Engineer: The target is a YCII-related domain-containing protein from Actinomycetes: MPDYVVLFPADSEADWESRSAADRQATFDTDYEFGQRLAARGGAVTGGAGLTPSSQTRTIRRGPEAQPLVTEGPYVETVEQISGFFMVTCDDYDALVEAAEVLVRAHPVVEIRPVAEF

The starting antibody Fv, numbered sequentially along each chain, is: VH: EVQLLESGGGLVQPGGSLRLSCAASGFTLSNYVMSWVRQAPGKGLEWVSSIIGKYDLIYYADSVKGRFTISRDNSKNTLYLQMNSLRAEDTAVYYCARSKYILFLIIHPIDVWGQGTTVTVSS VL: QAVLTQPASLSASPGASASLTCTLRSGFRVPGYYIYWYQQKPGSPPQYLLRYLSDSFKQQGSGVPSRFSGSKDASANAGILLISGLQSEDEADYYCMIRYYGRVVFGGGTKLTVL

In silico complex, binder last:
């Protein structure tokens, strides 16, 4: 059964902070709906994580002399930031995509990519 | 050491109220899914309610919805179950239980159980 | 209709194997669900044994002997707990569990007797 990563690369931390409790509840219920739609297709969530605010990021860059340079904060200072990811398994990639469509109710962009086999 | 300790069980008449407590030690309660699971005498396990993460996402079994309220006090690291309009069928041992979660999806087992506290609803 | 169905009892001899089934109701496809297994001895809370989604996604509980293993029978729409090399201490009630829409669903439990 192939593995995939489902990413949320474009969430707004400011937008999240402005939501009502009722809107937050509805957003969380969307993640459960995704899980159930995926299960109905024989797939499952196998892992993942929610990330802390982007202000807690440490970024390591290659300097001009190939030395590591460590800074605080995200690589790109934008409103849109990675908020988390799921690891999932599903035999049918199209079925996974269909199940994941619901996630745009909670996340402006949802990216899905197969895990490479080495 | 991670532990859960329930208290507040007892004998109560039908229609009465009771509040259960679950003191957590060895972990920060608000970082987990906390659940109540009950077991009637000689019967199987029945999930009652869960409270999830720092935003208090809450779910109830249909059998208790509207009568029971799950809550927590983070300053005391304590989980509560307020039980109102109690019925004879609510008689059970009530377990406090813990699970990890991913975002708001819960794929982890219930990994820690308390010893339970007994609630008896009888005339 | 119960979501999870387990036989009420099962007996097996010491040293033999026991196969405990957990059948999902029609409308639940067993490949998409982690099946969690719990052991409960009289007077004690349940204890986590293992979970099984597939051979690639399974987890043994801490301190749980390797003679406990999970599998699935897709044609029967069932999860399976296999206990090999049965010991008298394995005599207990066994519950399966799934998660569904933020809820937890337990099976009715199987009493395993080791004779």
């Amino acid at each position: 059964m192939p593995d995939y990563v489902v990413l949320f690369p474009a969430d707004s931390e400011a937008d999240w902070e402005s939501r009502s409790a009722a809107d937050r509840q509805a957003t969380f219920d969307t993640d459960y709906e995704f899980g159930q739609r995926l299960a109905a297709r024989g797939g499952a969530v196998t892992g993942g994580a929610g990330l802390t605010p982007s202000s807690q990021t440490r970024t390591i860059r290659r300097g001009p002399e190939a030395q590591p340079l460590v800074t605080e904060g995200p690589y790109v200072e934008t409103v849109e930031q990675i908020s988390g990811f799921f690891m999932v398994t599903c035999d049918d990639y199209d079925a996974l995509v269909e199940a994941a469509e619901v996630l745009v109710r909670a996340h402006p962009v949802v990216e899905i990519r197969p895990v490479a086999e080495f | 050491e991670v532990q859960l300790l329930e208290s507040g069980g007892g004998l109560v008449q039908p229609g009465g109220s009771l509040r259960l407590s679950c003191a957590a030690s060895g972990f920060t309660l608000s970082n987990y899914v906390m659940s109540w699971v009950r077991q009637a005498p000689g019967k199987g396990l029945e999930w009652v309610s869960s409270i999830i993460g720092k935003y208090d996402l809450i779910y109830y079994a249909d059998s208790v919805k509207g009568r029971f309220t799950i809550s927590r006090d983070n300053s005391k690291n304590t989980l509560y179950l307020q039980m109102n309009s109690l019925r004879a069928e609510d008689t059970a041992v009530y377990y406090c239980a813990r699970s990890k979660y991913i975002l708001f999806l819960i794929i982890h087992p219930i990994d820690v159980w308390g010893q339970g506290t007994t609630v008896t609803v009888s005339s | 209709q119960a979501v999870l169905t387990q036989p009420a009892s099962l007996s097996a001899s010491p040293g033999a194997s026991a196969s405990l089934t957990c059948t999902l109701r029609s409308g639940f496809r067993v490949p998409g669900y982690y099946i969690y297994w719990y052991q409960q001895k009289p007077g004690s809370p349940p204890q986590y044994l293992l979970r099984y989604l597939s051979d690639s996604f399974k987890q043994q509980g801490s301190g749980v002997p390797s003679r406990f293993s999970g599998s699935k029978d897709a044609s029967a729409n069932a999860g399976i707990l296999l206990i090999s090399g049965l010991q008298s201490e394995d005599e207990a009630d066994y519950y399966c569990m799934i998660r569904y829409y933020g809820r937890v669903v337990f099976g009715g439990g199987t009493k395993l007797t080791v004779l």

Analyst: Every structure and binding effect discussed here is predicted by computation, not measured.

Engineer: What do the heavy-chain edits H:Y55->Q, H:Y59->L and H:I107->M do?

Analyst: The modelled interaction gets much weaker. H:Y55 and H:Y59 originally hydrogen-bond to target W16 and D29 and rest against target F28 and Y32, while H:I107 touches target T46. Losing both rings may be costly, but the variant cannot be placed reliably. The starting design remains the current lead.

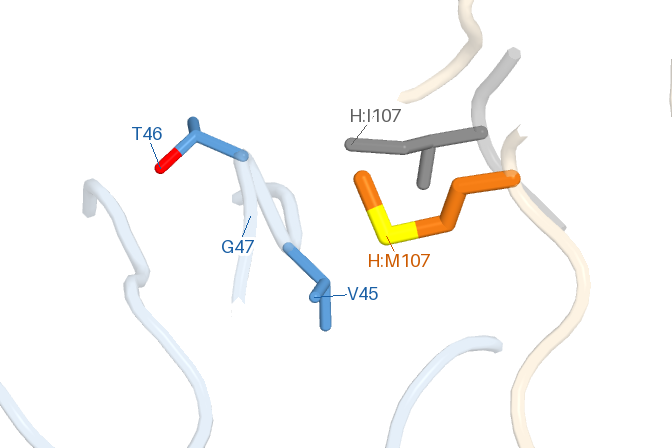
H:I107->M, with the old side chain gray, the new one orange, and target V45, T46 and G47 blue. Here and below, any dashes link polar atoms that lie close in one sampled model; the text goes by what most predictions agree on, which may be fewer bonds.

Engineer: What about H:L103->M with the light-chain edits L:F57->N and L:G102->L?

Analyst: They weaken the modelled interaction. In the current lead, H:L103 lies against target A49, G50 and F86, L:F57 covers target T46 and T89, and L:G102 grazes target Y32. The new contacts are uncertain, so the cause stays open.

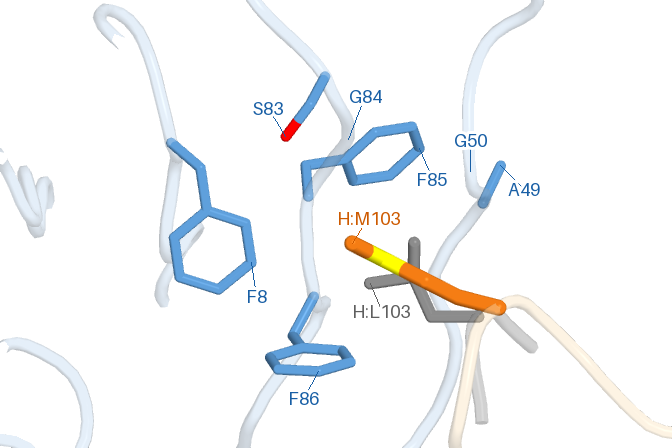
H:L103->M beside target F8, A49, G50 and F86.

Engineer: And H:Y59->V, L:R29->Q, L:L53->H and L:Y101->K?

Analyst: The modelled interaction is far weaker. These edits replace the hydrogen-bond partners of target D29, E33 and the A40 backbone, plus the leucine on target A44. Lysine might seem suited to acidic E33, but no dependable pose supports that pairing.

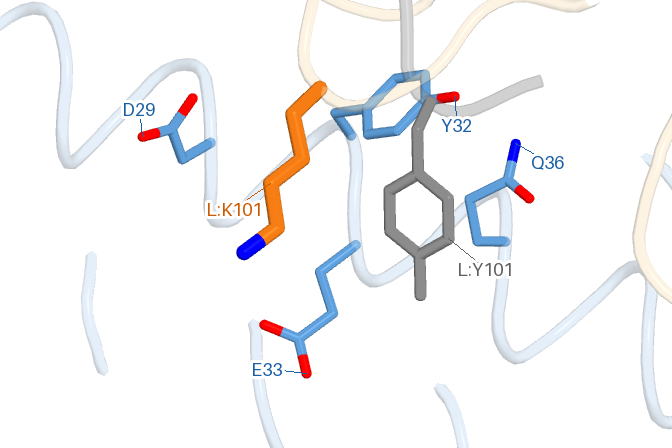
L:Y101->K near target D29, Y32, E33 and Q36.

Engineer: How does the variant with H:I102->Q, H:L105->K, H:I106->F and L:Y34->I fare?

Analyst: Its modelled interaction weakens sharply, and its placement is unresolved. Beforehand, H:I102 covers target G47 and G48, H:L105 sits among target D31, Y32, V45 and F86, and H:I106 meets target Y32. L:Y34 makes only marginal contact. Polar or charged side chains in CDR-H3 probably suit this largely nonpolar patch poorly.

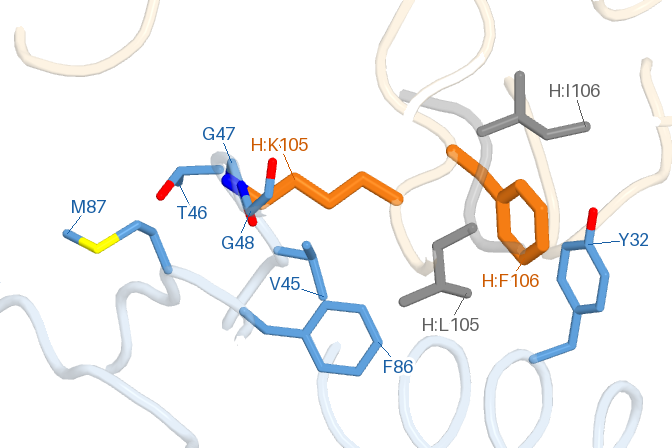
H:L105->K and H:I106->F, overlaid on the earlier pose, with target Y32, V45 and F86.

Engineer: What comes of H:I102->R, L:G32->Y and L:Y101->E?

Analyst: A much weaker modelled interaction. With no trustworthy pose, I can only infer why: arginine brings charge to target G47 and G48, tyrosine may crowd target A39 and G42, and glutamate may repel target E33, the hydrogen-bond partner of L:Y101.

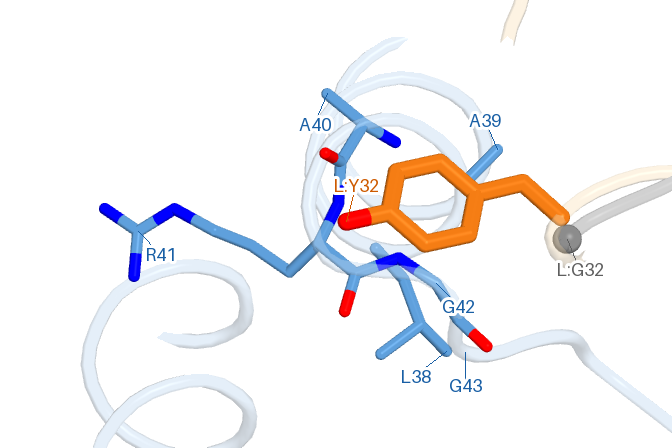
L:G32->Y, overlaid on the earlier pose, with target A39, G42 and G43.

Engineer: Next is H:S99->P, H:L103->G, H:H108->G and L:R29->E.

Analyst: The modelled interaction gets weaker. H:S99 and H:H108 have no steady target contact, though proline and glycine could reshape CDR-H3. The other edits remove the side chains meeting target F86 and the A40 backbone. The resulting geometry is uncertain.

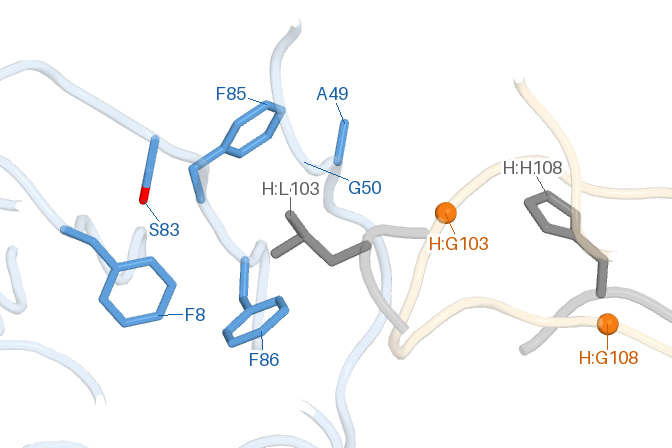
H:L103->G and H:H108->G with target A49, G50 and F86.

Engineer: What happens with H:F104->G, L:F57->R and L:Y100->Q?

Analyst: The modelled interaction becomes far weaker. The original rings lie on target F28, on T46 and T89, and on Q36, respectively. Losing so much aromatic surface is a plausible cause, although the new contacts cannot be assigned.

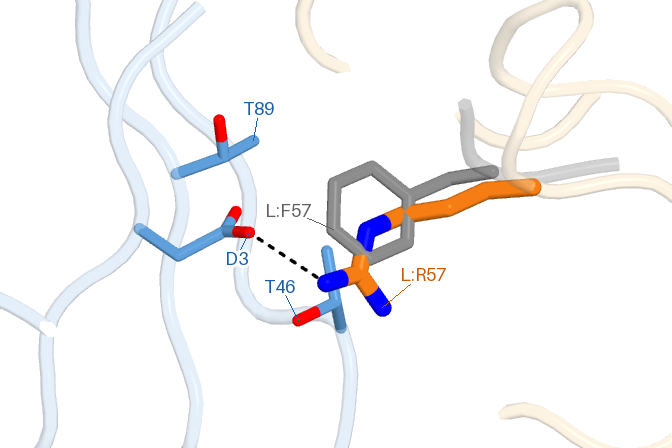
L:F57->R beside target D3, T46 and T89.

Engineer: And L:Y33->T, L:L53->Y and L:Y100->F?

Analyst: These greatly weaken the modelled interaction, leaving no reliable pose. Threonine may be too short to keep the hydrogen bond from L:Y33 to target Q36, and tyrosine too bulky against target A44. L:Y100, also beside target Q36, loses its hydroxyl.

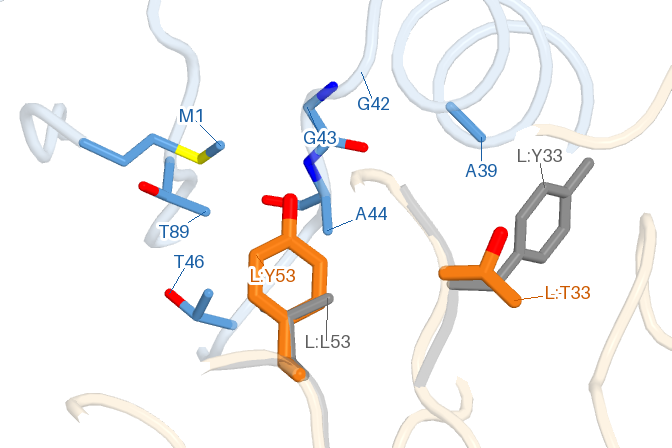
L:L53->Y and L:Y33->T, overlaid on the earlier pose, with target A39 and A44.

Engineer: What about H:I102->F, H:L105->F and L:R99->W?

Analyst: The modelled interaction gets stronger, making this the current lead. H:F102 keeps target G47 and G48 and adds F86, while H:F105 keeps the leucine's partners and adds target G35. Glycines leave backbone exposed, which flat rings may cover well. L:W99 forms a backbone hydrogen bond with target Y32, whereas arginine only brushes target Q36.

The pose also shifts, and H:F104 loses its backbone hydrogen bond with target Y32. All three edits carry forward, with no way to credit one alone.

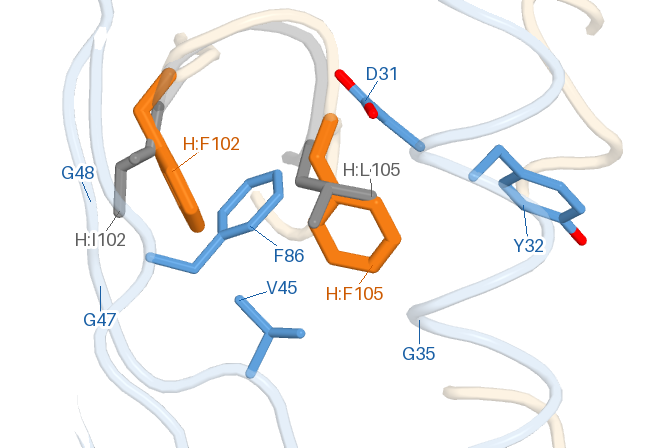
H:L105->F and H:I102->F with target G35, G47, G48 and F86.

Engineer: How do H:Y59->K, H:F102->L and L:G32->Y compare with that?

Analyst: The modelled interaction is much weaker. The variant gives up the tyrosine bonded to target D29 and the ring over target G47, G48 and F86, and adds bulk near target A39. Any of these could matter, since its position on the target is unclear.

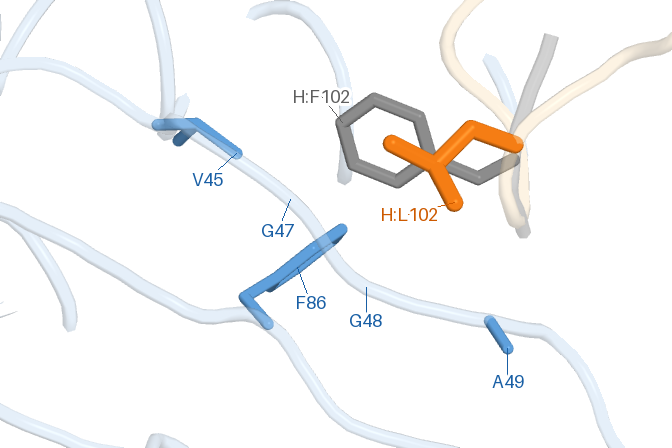
H:F102->L beside target G47, G48 and F86.

Engineer: What follows from L:R29->I, L:V30->I and L:F57->H?

Analyst: A stronger modelled interaction, so this becomes the current lead. L:R29 has no steady contact in the previous lead, whereas L:I29 settles against target A40, R41 and G42. L:H57 keeps target T46 and trades contacts with M1, A44 and T89 for a hydrogen bond to target D3, which phenylalanine's ring cannot make. Position L:30 has no stable contact either way. The pose shifts too, so the gain belongs to the set.

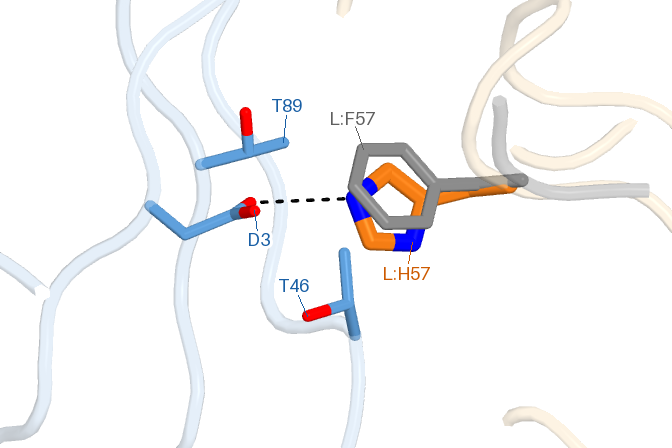
L:F57->H with target D3, T46 and T89, the earlier binder overlaid on the variant's pose.

Engineer: Then H:L57->E, H:F105->Y and L:G32->P?

Analyst: The modelled interaction weakens greatly. H:E57 still touches target Q25 and F28, H:Y105 keeps target V45 and F86 but exchanges D31 and G35 for Y32, and L:P32 meets target A39. Elsewhere, H:Y59 loses its hydrogen bond to target D29. Placing a charge and a hydroxyl against nonpolar surfaces without bonding partners may contribute.

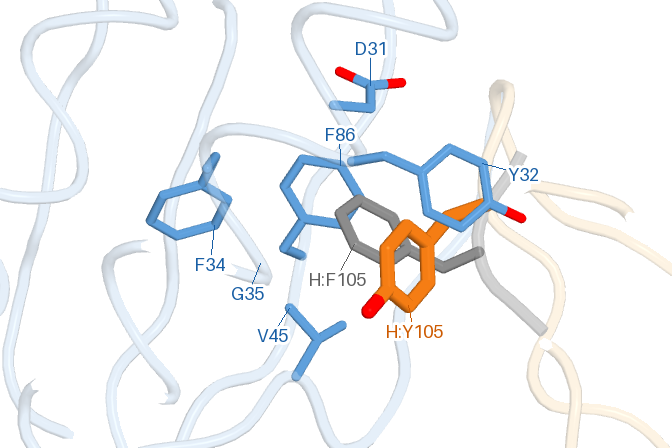
H:F105->Y among target Y32, G35, V45 and F86.

Engineer: What do H:S30->R, H:K54->I, H:F102->I and H:F105->L give?

Analyst: A far weaker modelled interaction. Neither H:30 nor H:54 steadily touches the target, before or after. H:I102 loses target V45, and H:L105 swaps target G35 for Y32. The smaller side chains may fill the space less well, but such modest contact changes do not explain the size of the drop.

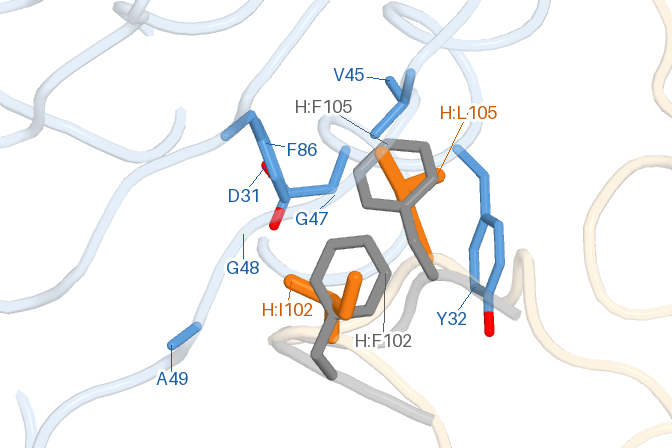
H:F105->L and H:F102->I with target V45, G47, G48 and F86.

Engineer: And H:F105->L with L:I29->E and L:H57->F?

Analyst: Here the modelled interaction gets weaker. H:L105 loses target G35, L:E29 leaves target A40, R41 and G42, and L:F57 gains other neighbours but forfeits the bond to target D3. The pose shifts, and H:Y55 loses its bond to target W16, so the cost may be spread widely.

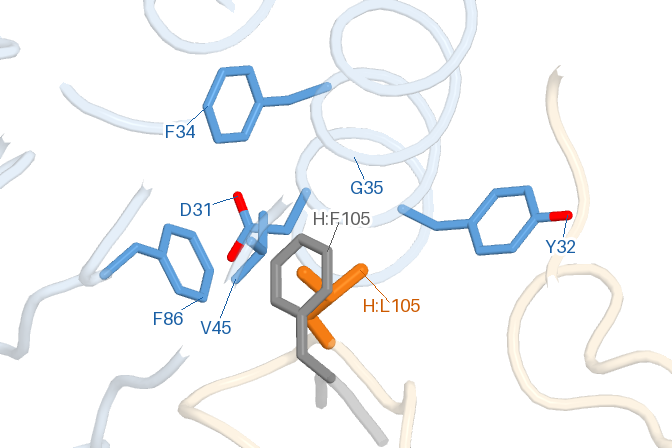
H:F105->L among target D31, G35, V45 and F86.

Engineer: How about H:Y55->K, H:F102->Y and H:F104->P?

Analyst: The modelled interaction turns much weaker, with no credible pose. H:Y55 and H:F104 both lie against target F28 in the current lead, and both rings disappear. Proline could also distort CDR-H3, while H:Y102 adds a hydroxyl to the ring that contacts target V45 and F86.

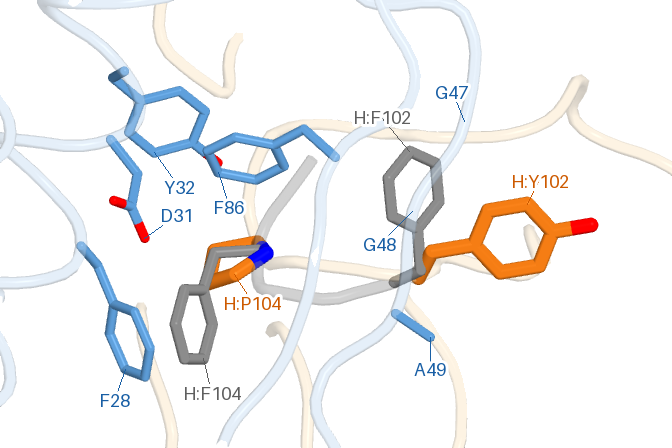
H:F102->Y and H:F104->P with target F28, G47, G48 and F86.

Engineer: What is the effect of H:I58->F, L:Y33->Q and L:L53->I?

Analyst: They make the modelled interaction weaker. H:F58 still only skims target Q25, and L:I53 stays on target A44. L:Q33 exchanges contact with target A39 for a hydrogen bond to Q36, and some CDR-H3 contacts rearrange. No clear cause emerges, but a new hydrogen bond evidently does not guarantee a gain.

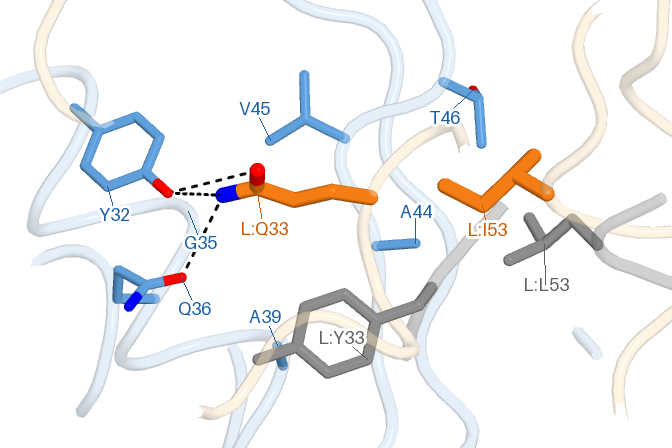
L:L53->I and L:Y33->Q near target Q36, A39 and A44.

Engineer: And H:L103->Y, H:F104->Y, H:I107->Q and L:Y100->D?

Analyst: The modelled interaction gets much stronger, and this variant becomes the current lead. H:Y103 keeps target A49, G50 and F86 and also reaches F8. H:Y104 stays on target F28 and regains the backbone hydrogen bond with Y32. H:Q107 trades contact with target T46 for a hydrogen bond to the V45 backbone, and L:D100 replaces packing against target Q36 with a backbone hydrogen bond.

Wider aromatic coverage and new polar bonds plausibly outweigh losses elsewhere, such as H:F102 leaving target F86, though no edit is isolated.

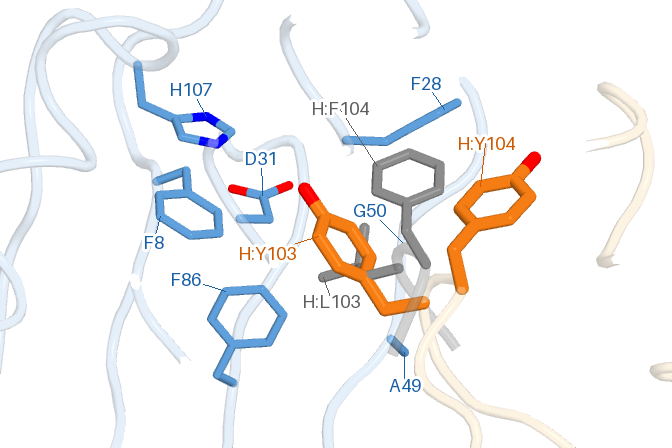
H:L103->Y and H:F104->Y with target F8, F28, A49, G50 and F86.

Engineer: Which design is best overall?

Analyst: That last variant, whose modelled interaction is far stronger than the starting design's. It carries H:I102->F, H:L103->Y, H:F104->Y, H:L105->F, H:I107->Q, L:R29->I, L:V30->I, L:F57->H, L:R99->W and L:Y100->D.

Its sequence is: VH: EVQLLESGGGLVQPGGSLRLSCAASGFTLSNYVMSWVRQAPGKGLEWVSSIIGKYDLIYYADSVKGRFTISRDNSKNTLYLQMNSLRAEDTAVYYCARSKYFYYFIQHPIDVWGQGTTVTVSS VL: QAVLTQPASLSASPGASASLTCTLRSGFIIPGYYIYWYQQKPGSPPQYLLRYLSDSHKQQGSGVPSRFSGSKDASANAGILLISGLQSEDEADYYCMIWDYGRVVFGGGTKLTVL

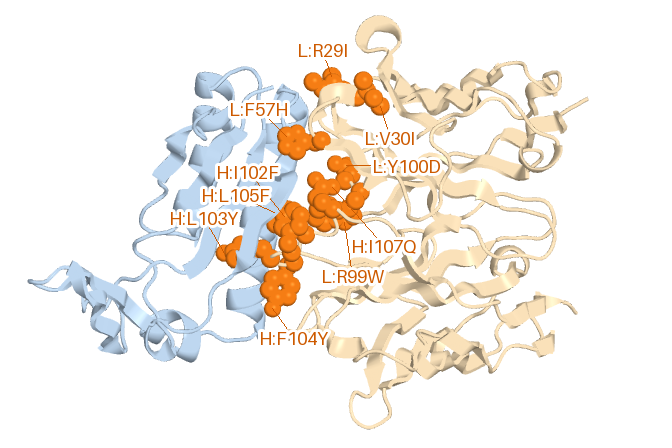
The whole final complex, with the target pale blue, the binder pale orange and side chains that differ from the start as orange spheres.

Engineer: So what does this target want from a binder?

Analyst: The predictions favor an aromatic CDR-H3 spanning the target's strands and neighbouring helix. That means phenylalanine at H:102 over target V45 to G48, tyrosine at H:103 by target F8 and F86, tyrosine at H:104 on target F28, and phenylalanine at H:105 among target Y32, V45 and F86.

Around that core, they favor keeping H:Y55 against target W16 and F28, L:Y33 on target A39, and L:W99 and L:Y101 on target Y32, with nonpolar L:I29 by target A40. Hydrogen-bonding side chains fit where they have partners: H:Y59 with target Q25 and D29, H:Q107 with the target V45 backbone, and L:H57 with target D3.

Because the edits come in groups, the cautions are inferences. The predictions disfavor charged or smaller side chains, or tyrosine, at H:102 and H:105, glycine or proline in the aromatic core, replacing L:G32, and removing the tyrosines at H:55, H:59, L:33 or L:101.